# Substitutions in an antibody Fv modelled against a DUF4936 family protein

The target is a DUF4936 family protein from unclassified Roseateles: MIEIYVYYKVAPARVEALHAVLRAWPQVRLMRRDGELGELQTWMEVHTGPDAERTAAALDGLVGPFVEGSRQVERFLPVATPAP

The starting Fv, with its heavy (H:) and light (L:) chains each numbered sequentially, is: VH: QVQLQQSDAELVKPGASVKISCKASGYTFTDYRIHWAKQKPEQGLEWIGYIDPKNGDTKYNEKFKGKATLTADKSSSTAYMQLNSLTSEDSAVYFCKRDNPDHWGQGTTLTVSS VL: DIQMTQSPASLSVSVGETVTITCRASENIIPIVAWYQQKQGKSPQLLVYAASYLEDGVPSRFSGSGSGTQYSLKINSLQSEDFGSYYCQHSKNKPYTFGGGTRLEIK

All structures and outcomes here are computed predictions, not laboratory measurements.

## Design 1: L:S91T

In CDR-L3, L:Ser91 rests against target Gly61 and hydrogen-bonds to its backbone. Substituting threonine is predicted to boost binding, and this design becomes the incumbent, the best so far. L:Thr91 keeps both interactions, while H:Arg33 and H:Asp99 gain hydrogen bonds to target Ser70. The extra methyl group may steady the hydroxyl, although the local contacts do not explain the gain.

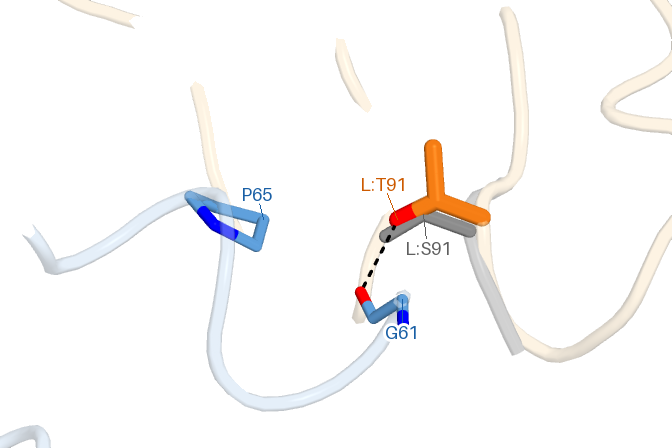
L:S91T beside target Gly61 and Pro65, with the old side chain gray, the new one orange and target residues blue. Each close-up shows one of several predicted models, with close polar atoms joined by dashes; the text goes by what most predictions agree on, which may be fewer bonds.

## Design 2: L:Y96F

L:Tyr96 of CDR-L3 only grazes target Asp60 and Gly61 in the incumbent. Removing its hydroxyl is predicted to diminish binding, and the substitution is dropped. The complex cannot be modelled reliably. Since this tyrosine hydrogen-bonds to Asp60 in the starting design, a polar tip may suit the site better than a bare ring.

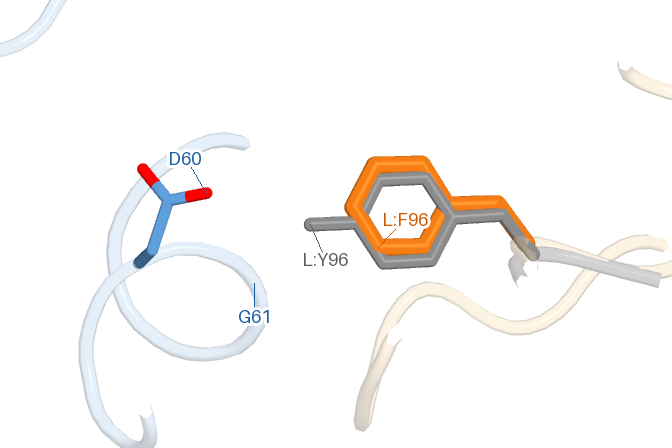
L:Y96F near target Asp60 and Gly61.

## Design 3: L:Y49V and L:T91H

Framework residue L:Tyr49 hydrogen-bonds to target Arg14 and lies against Arg14 and Pro65, while L:Thr91 bonds to the Gly61 backbone. Predicted binding is greatly diminished with valine and histidine in their places, so the incumbent stands. No dependable arrangement of the complex emerges. Valine lacks tyrosine's reach and hydroxyl, and histidine may crowd Gly61, but their effects cannot be separated.

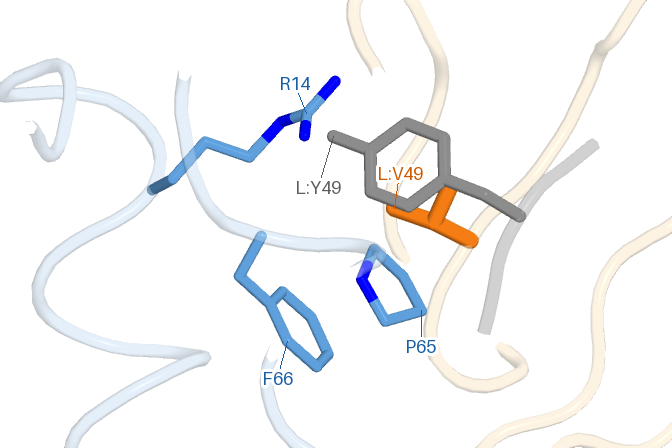
L:Y49V with target Arg14, Pro65 and Phe66.

## Design 4: H:Y32A and L:Y53H

H:Tyr32 in CDR-H1 covers target Gly69, and L:Tyr53 in CDR-L2 meets target Ala17 and Phe66. Together the substitutions are predicted to diminish binding sharply, and neither is kept. The model leaves the Fv's placement uncertain. Losing one ring and making another smaller and more polar could weaken packing on both chains.

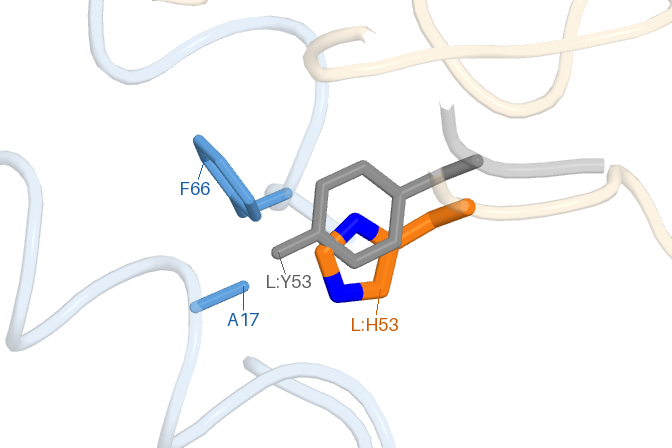
L:Y53H with target Ala17 and Phe66.

## Design 5: L:Y49M and L:Y53F

These light-chain tyrosines share a target patch, L:Tyr49 contacting Arg14 and Pro65 and L:Tyr53 contacting Ala17 and Phe66. The incumbent survives this pairing, which is predicted to diminish binding severely. The new contacts cannot be read with confidence. Both replacements are hydrophobic but lack a hydroxyl, so loss of the bond from L:Tyr49 to Arg14 is a plausible, unisolated cause.

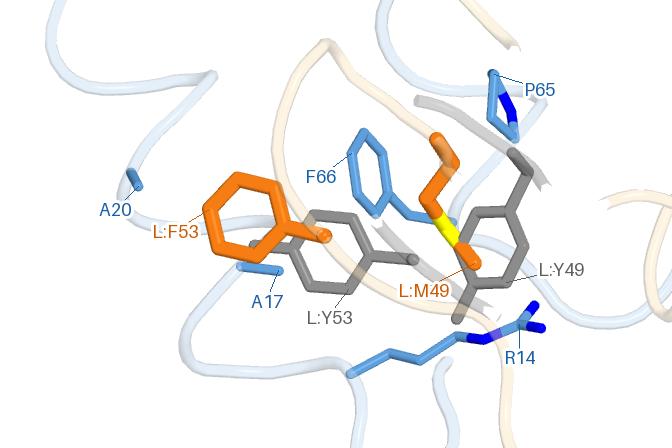
L:Y49M and L:Y53F among target Arg14, Ala17, Ala20, Pro65 and Phe66.

## Design 6: H:R33K and H:P101F

H:Arg33 of CDR-H1 forms a salt bridge with target Asp60 and contacts Ser70, including its backbone; H:Pro101 of CDR-H3 touches target Glu68. The pair is predicted to boost binding and is carried forward. The Fv shifts, with H:Lys33 keeping the salt bridge and H:Phe101 settling against Arg14, Pro65 and Phe66. Hydrogen bonds from H:Asp31, H:Tyr50 and H:Lys54 are lost, while H:Tyr32 gains one to the Gly69 backbone. New aromatic packing may outweigh the losses, though neither substitution is tested alone.

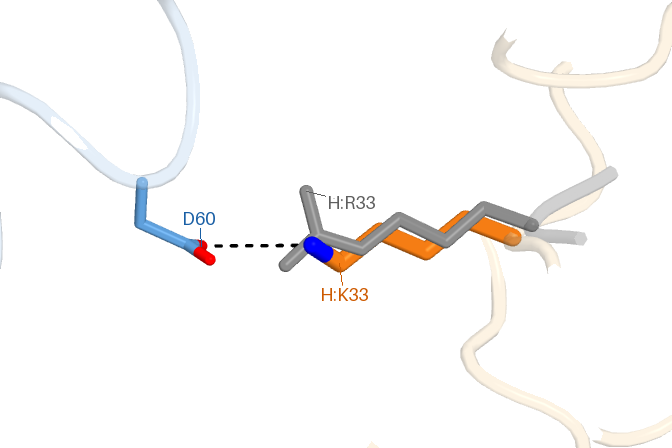
H:R33K beside target Asp60, with the old binder laid onto the new pose.

## Design 7: L:T91F

L:Thr91 now makes only glancing contact with target Gly61 and Leu62. Phenylalanine here is predicted to diminish binding and is not retained. The ring reaches Pro65, but the salt bridge from H:Lys33 to Asp60 disappears, as does contact between L:Ile30 and target Trp25. A bulky group probably pushes the Fv away from its other partners.

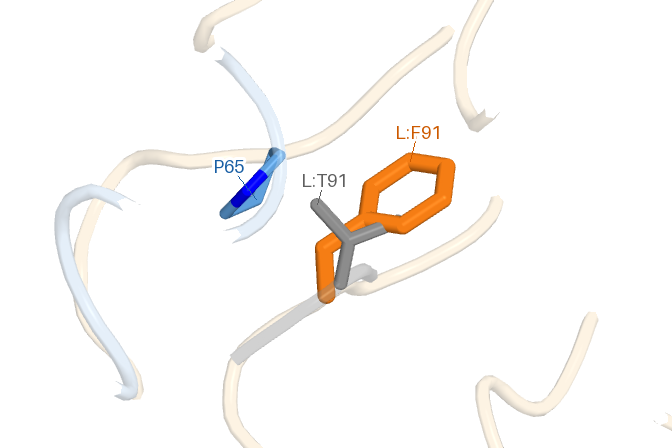
L:T91F near target Pro65, with the old binder laid onto the new pose.

## Design 8: L:P31I

L:Pro31 in CDR-L1 has no consistent partner on the target. With isoleucine, the design is predicted to boost binding and replaces the incumbent. L:Ile31 lies against Ala20 and Val21, a nonpolar stretch of target helix. The benefit could come from this packing or from freeing the loop of proline's backbone constraint.

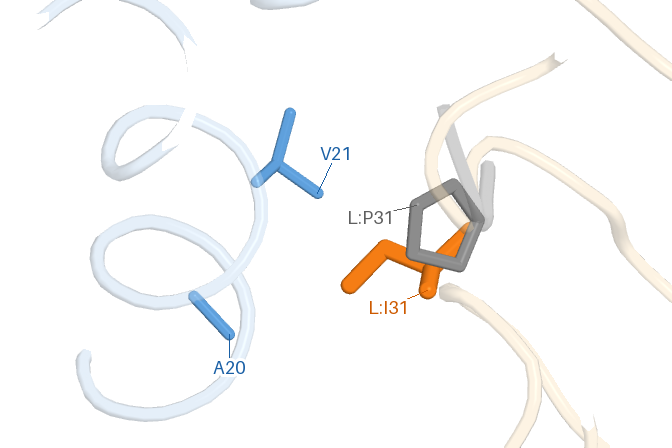
L:P31I with target Ala20 and Val21.

## Design 9: L:I30G and L:K92Y

L:Ile30 in CDR-L1 touches target Ala24, and L:Lys92 in CDR-L3 brushes target Leu62. A boost in binding is predicted, and both substitutions join the incumbent. L:Gly30 makes no lasting contact and L:Tyr92 still only skims Leu62, so the contacts offer little explanation. A more flexible loop or an uncharged side chain beside leucine might help.

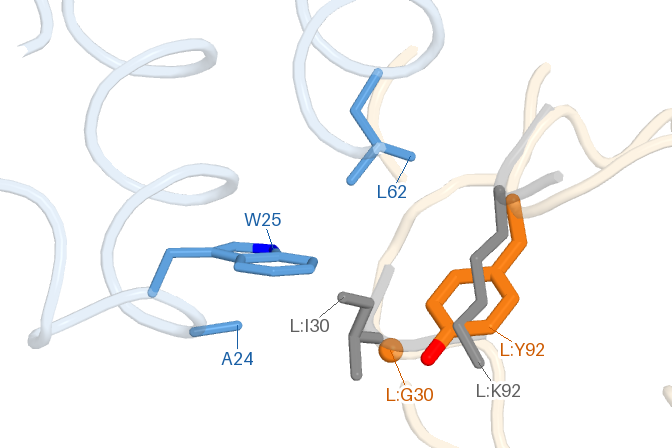
L:I30G and L:K92Y near target Ala24, Trp25 and Leu62.

## Design 10: H:D57N, H:D99N and H:D102R

H:Asp57 in CDR-H2 makes no regular target contact. In CDR-H3, H:Asp99 lightly touches target Gly64 and Pro65, and H:Asp102 grazes target Arg14. Replacing all three is predicted to boost binding, giving a new incumbent.

The Fv repositions, and H:Arg102 lies against Pro65 and hydrogen-bonds to its backbone, despite the like charge of nearby Arg14. The asparagines make little or no contact, but H:Asp31 and H:Lys54 regain hydrogen bonds to target Ser70 and Gln72. Shedding negative charge may suit a surface bearing Asp60 and Glu68, although no single substitution can be credited.

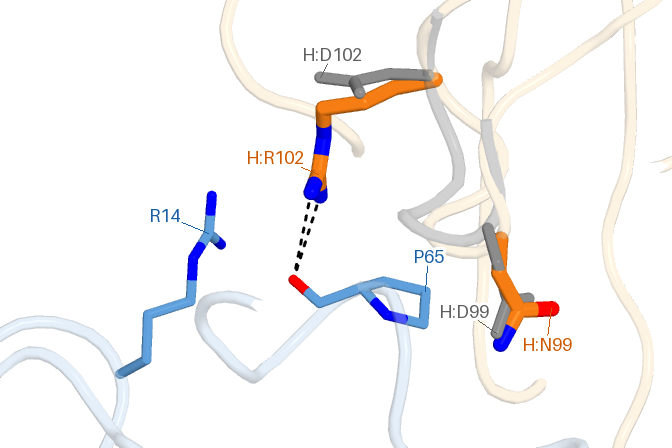
H:D102R and H:D99N near target Arg14 and Pro65, with the old binder laid onto the new pose.

## Design 11: L:T91I and L:Y96F

L:Thr91 again hydrogen-bonds to the target Gly61 backbone, and L:Tyr96 sits at the fringe of Asp60 and Gly61. Removing both hydroxyls is predicted to diminish binding markedly, and the design is discarded. L:Ile91 touches Gly61 without the hydrogen bond, L:Phe96 has no stable contact, and L:Ile32 loses target Trp25. L:Y96F is already unfavorable alone in design 2, and the lost bond at L:91 may add to the cost.

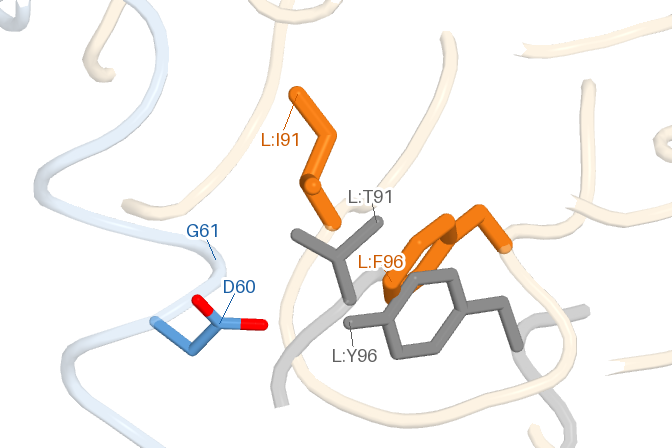
L:T91I and L:Y96F with target Asp60 and Gly61.

## Design 12: L:Y53A

L:Tyr53 spans target Ala17, Val21 and Phe66. Trimming it to alanine is predicted to diminish binding, so tyrosine stays. L:Ala53 no longer engages the patch, and H:Lys33 loses its salt bridge to Asp60. New hydrogen bonds from H:Tyr32 to target Glu68 and from H:Asn99 to the Gly69 backbone apparently cannot make up for these losses.

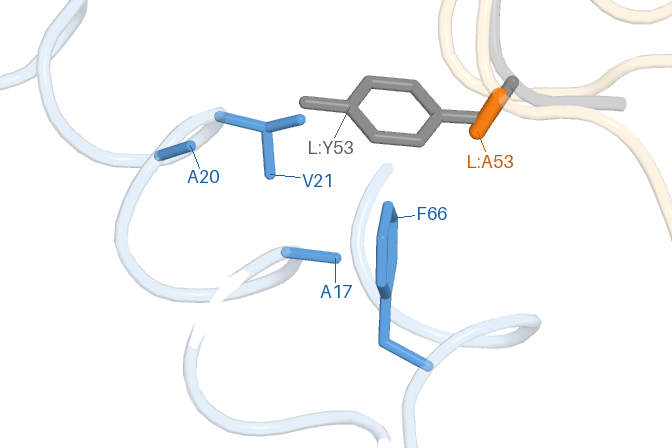
L:Y53A with target Ala17, Ala20, Val21 and Phe66.

## Design 13: H:D31R and H:R102T

H:Asp31 in CDR-H1 makes backbone hydrogen bonds with target Ser70, while H:Arg102 bonds to and rests against target Pro65. The combination is predicted to diminish binding and is set aside. In a shifted complex, H:Arg31 touches Gly69 without the Ser70 bonds, and H:Thr102 merely grazes Arg14. H:Lys54 also loses Gln72. Either substitution could be responsible, but relieving the like-charge pairing with Arg14 brings no net benefit here.

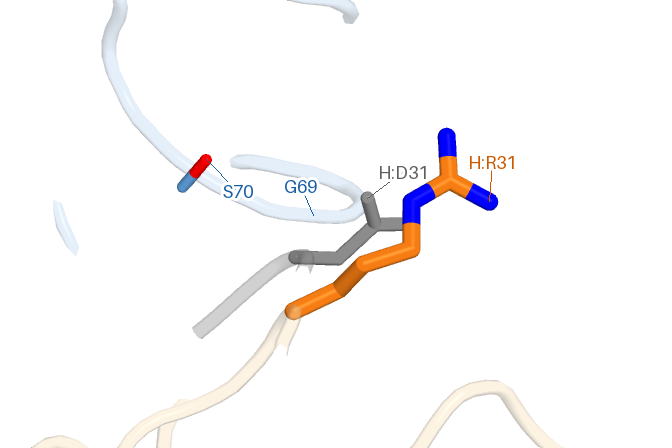
H:D31R beside target Gly69 and Ser70.

## Design 14: H:T30M and L:I31T

H:Thr30 in CDR-H1 has no steady hold on the target, whereas L:Ile31 contacts target Val21 and Leu62. Predicted binding is essentially unchanged, and the incumbent remains. Neither new residue makes a persistent contact. The isoleucine's packing thus seems dispensable in this background, suggesting that design 8 may owe more to removing proline.

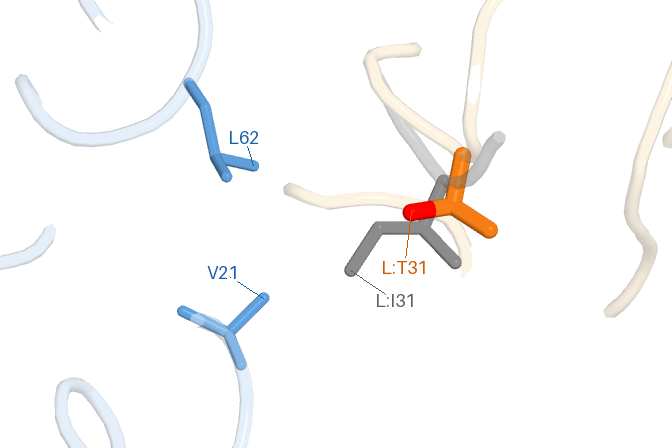
L:I31T near target Val21 and Leu62.

## Design 15: H:N99T and L:I32K

H:Asn99 only skims target Gly64, while L:Ile32 in CDR-L1 nestles among target Trp25, Ala58, Gly61 and Leu62. This design is predicted to diminish binding drastically and is not adopted. The modelled complex is too uncertain to assign contacts. Burying lysine's charge in a nonpolar site is the likelier cause, though H:N99T may contribute.

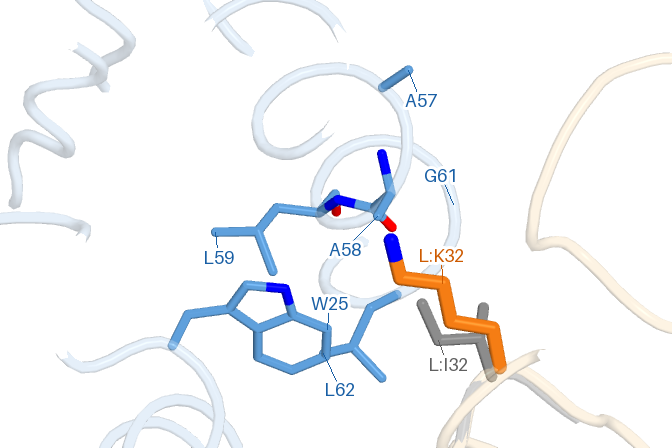
L:I32K among target Trp25, Ala58, Gly61 and Leu62, with the variant laid onto the earlier design's pose.

## Design 16: H:D31G, L:I31E and L:K94S

H:Asp31 bonds to target Ser70, L:Ile31 touches target Val21 and Leu62, and L:Lys94 in CDR-L3 forms a salt bridge with target Asp60. The three substitutions leave predicted binding about level, and none is carried forward. H:Gly31 preserves the Ser70 bonds, which need no aspartate side chain. L:Glu31 and L:Ser94 lose their contacts, so those interactions appear expendable unless opposing effects cancel.

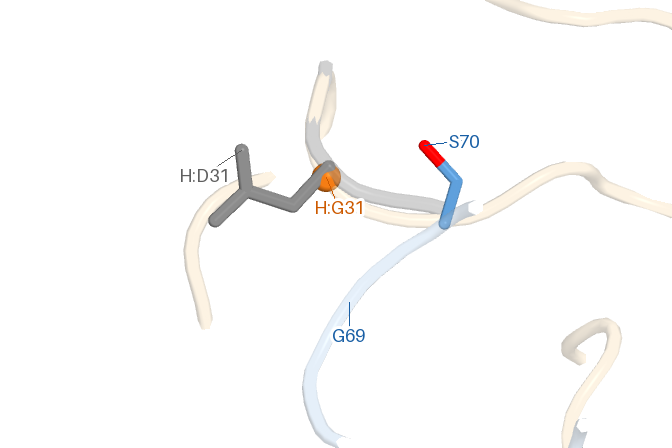
H:D31G beside target Gly69 and Ser70.

## The final design and the target's preferences

Design 10 is the best overall, with a confidently modelled interface and predicted binding far above that of the starting Fv. It carries H:R33K, H:D57N, H:D99N, H:P101F, H:D102R, L:I30G, L:P31I, L:S91T and L:K92Y.

Its sequence is: VH: QVQLQQSDAELVKPGASVKISCKASGYTFTDYKIHWAKQKPEQGLEWIGYIDPKNGNTKYNEKFKGKATLTADKSSSTAYMQLNSLTSEDSAVYFCKRNNFRHWGQGTTLTVSS VL: DIQMTQSPASLSVSVGETVTITCRASENIGIIVAWYQQKQGKSPQLLVYAASYLEDGVPSRFSGSGSGTQYSLKINSLQSEDFGSYYCQHTYNKPYTFGGGTRLEIK

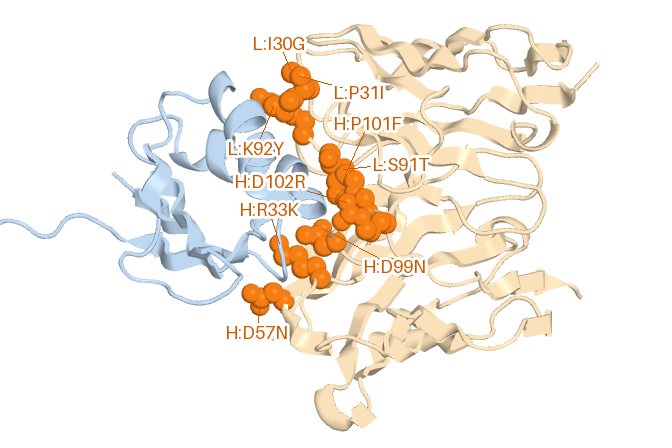
The whole final complex, with the target pale blue, the binder pale orange and side chains that differ from the start as orange spheres.

The predictions favor nonpolar and aromatic cover for the target's helices. L:Ile32 fits among Trp25, Ala58, Gly61 and Leu62, and L:Tyr53 spans Ala17, Val21 and Phe66. L:Tyr49 lies against Pro65 and Phe66 while bonding to Arg14, which also forms a salt bridge with L:Asp56. Phenylalanine at H:101 and arginine at H:102 cover Pro65, though each arrives alongside other substitutions.

Near target Asp60 and Gly61, the models favor polar groups: a small hydroxyl-bearing residue at L:91, preferably threonine, tyrosine at L:96, and a positive charge at H:33. Along Gly69 and Ser70, the H:Tyr32 ring and the H:31 backbone supply the contacts. L:94 appears more forgiving, as does L:31 once proline is gone.

The predictions argue against bulk at L:91, removing the L:Tyr96 hydroxyl and truncating L:Tyr53. On evidence from combined substitutions only, they also disfavor replacing L:Tyr49 or placing a charge at L:32.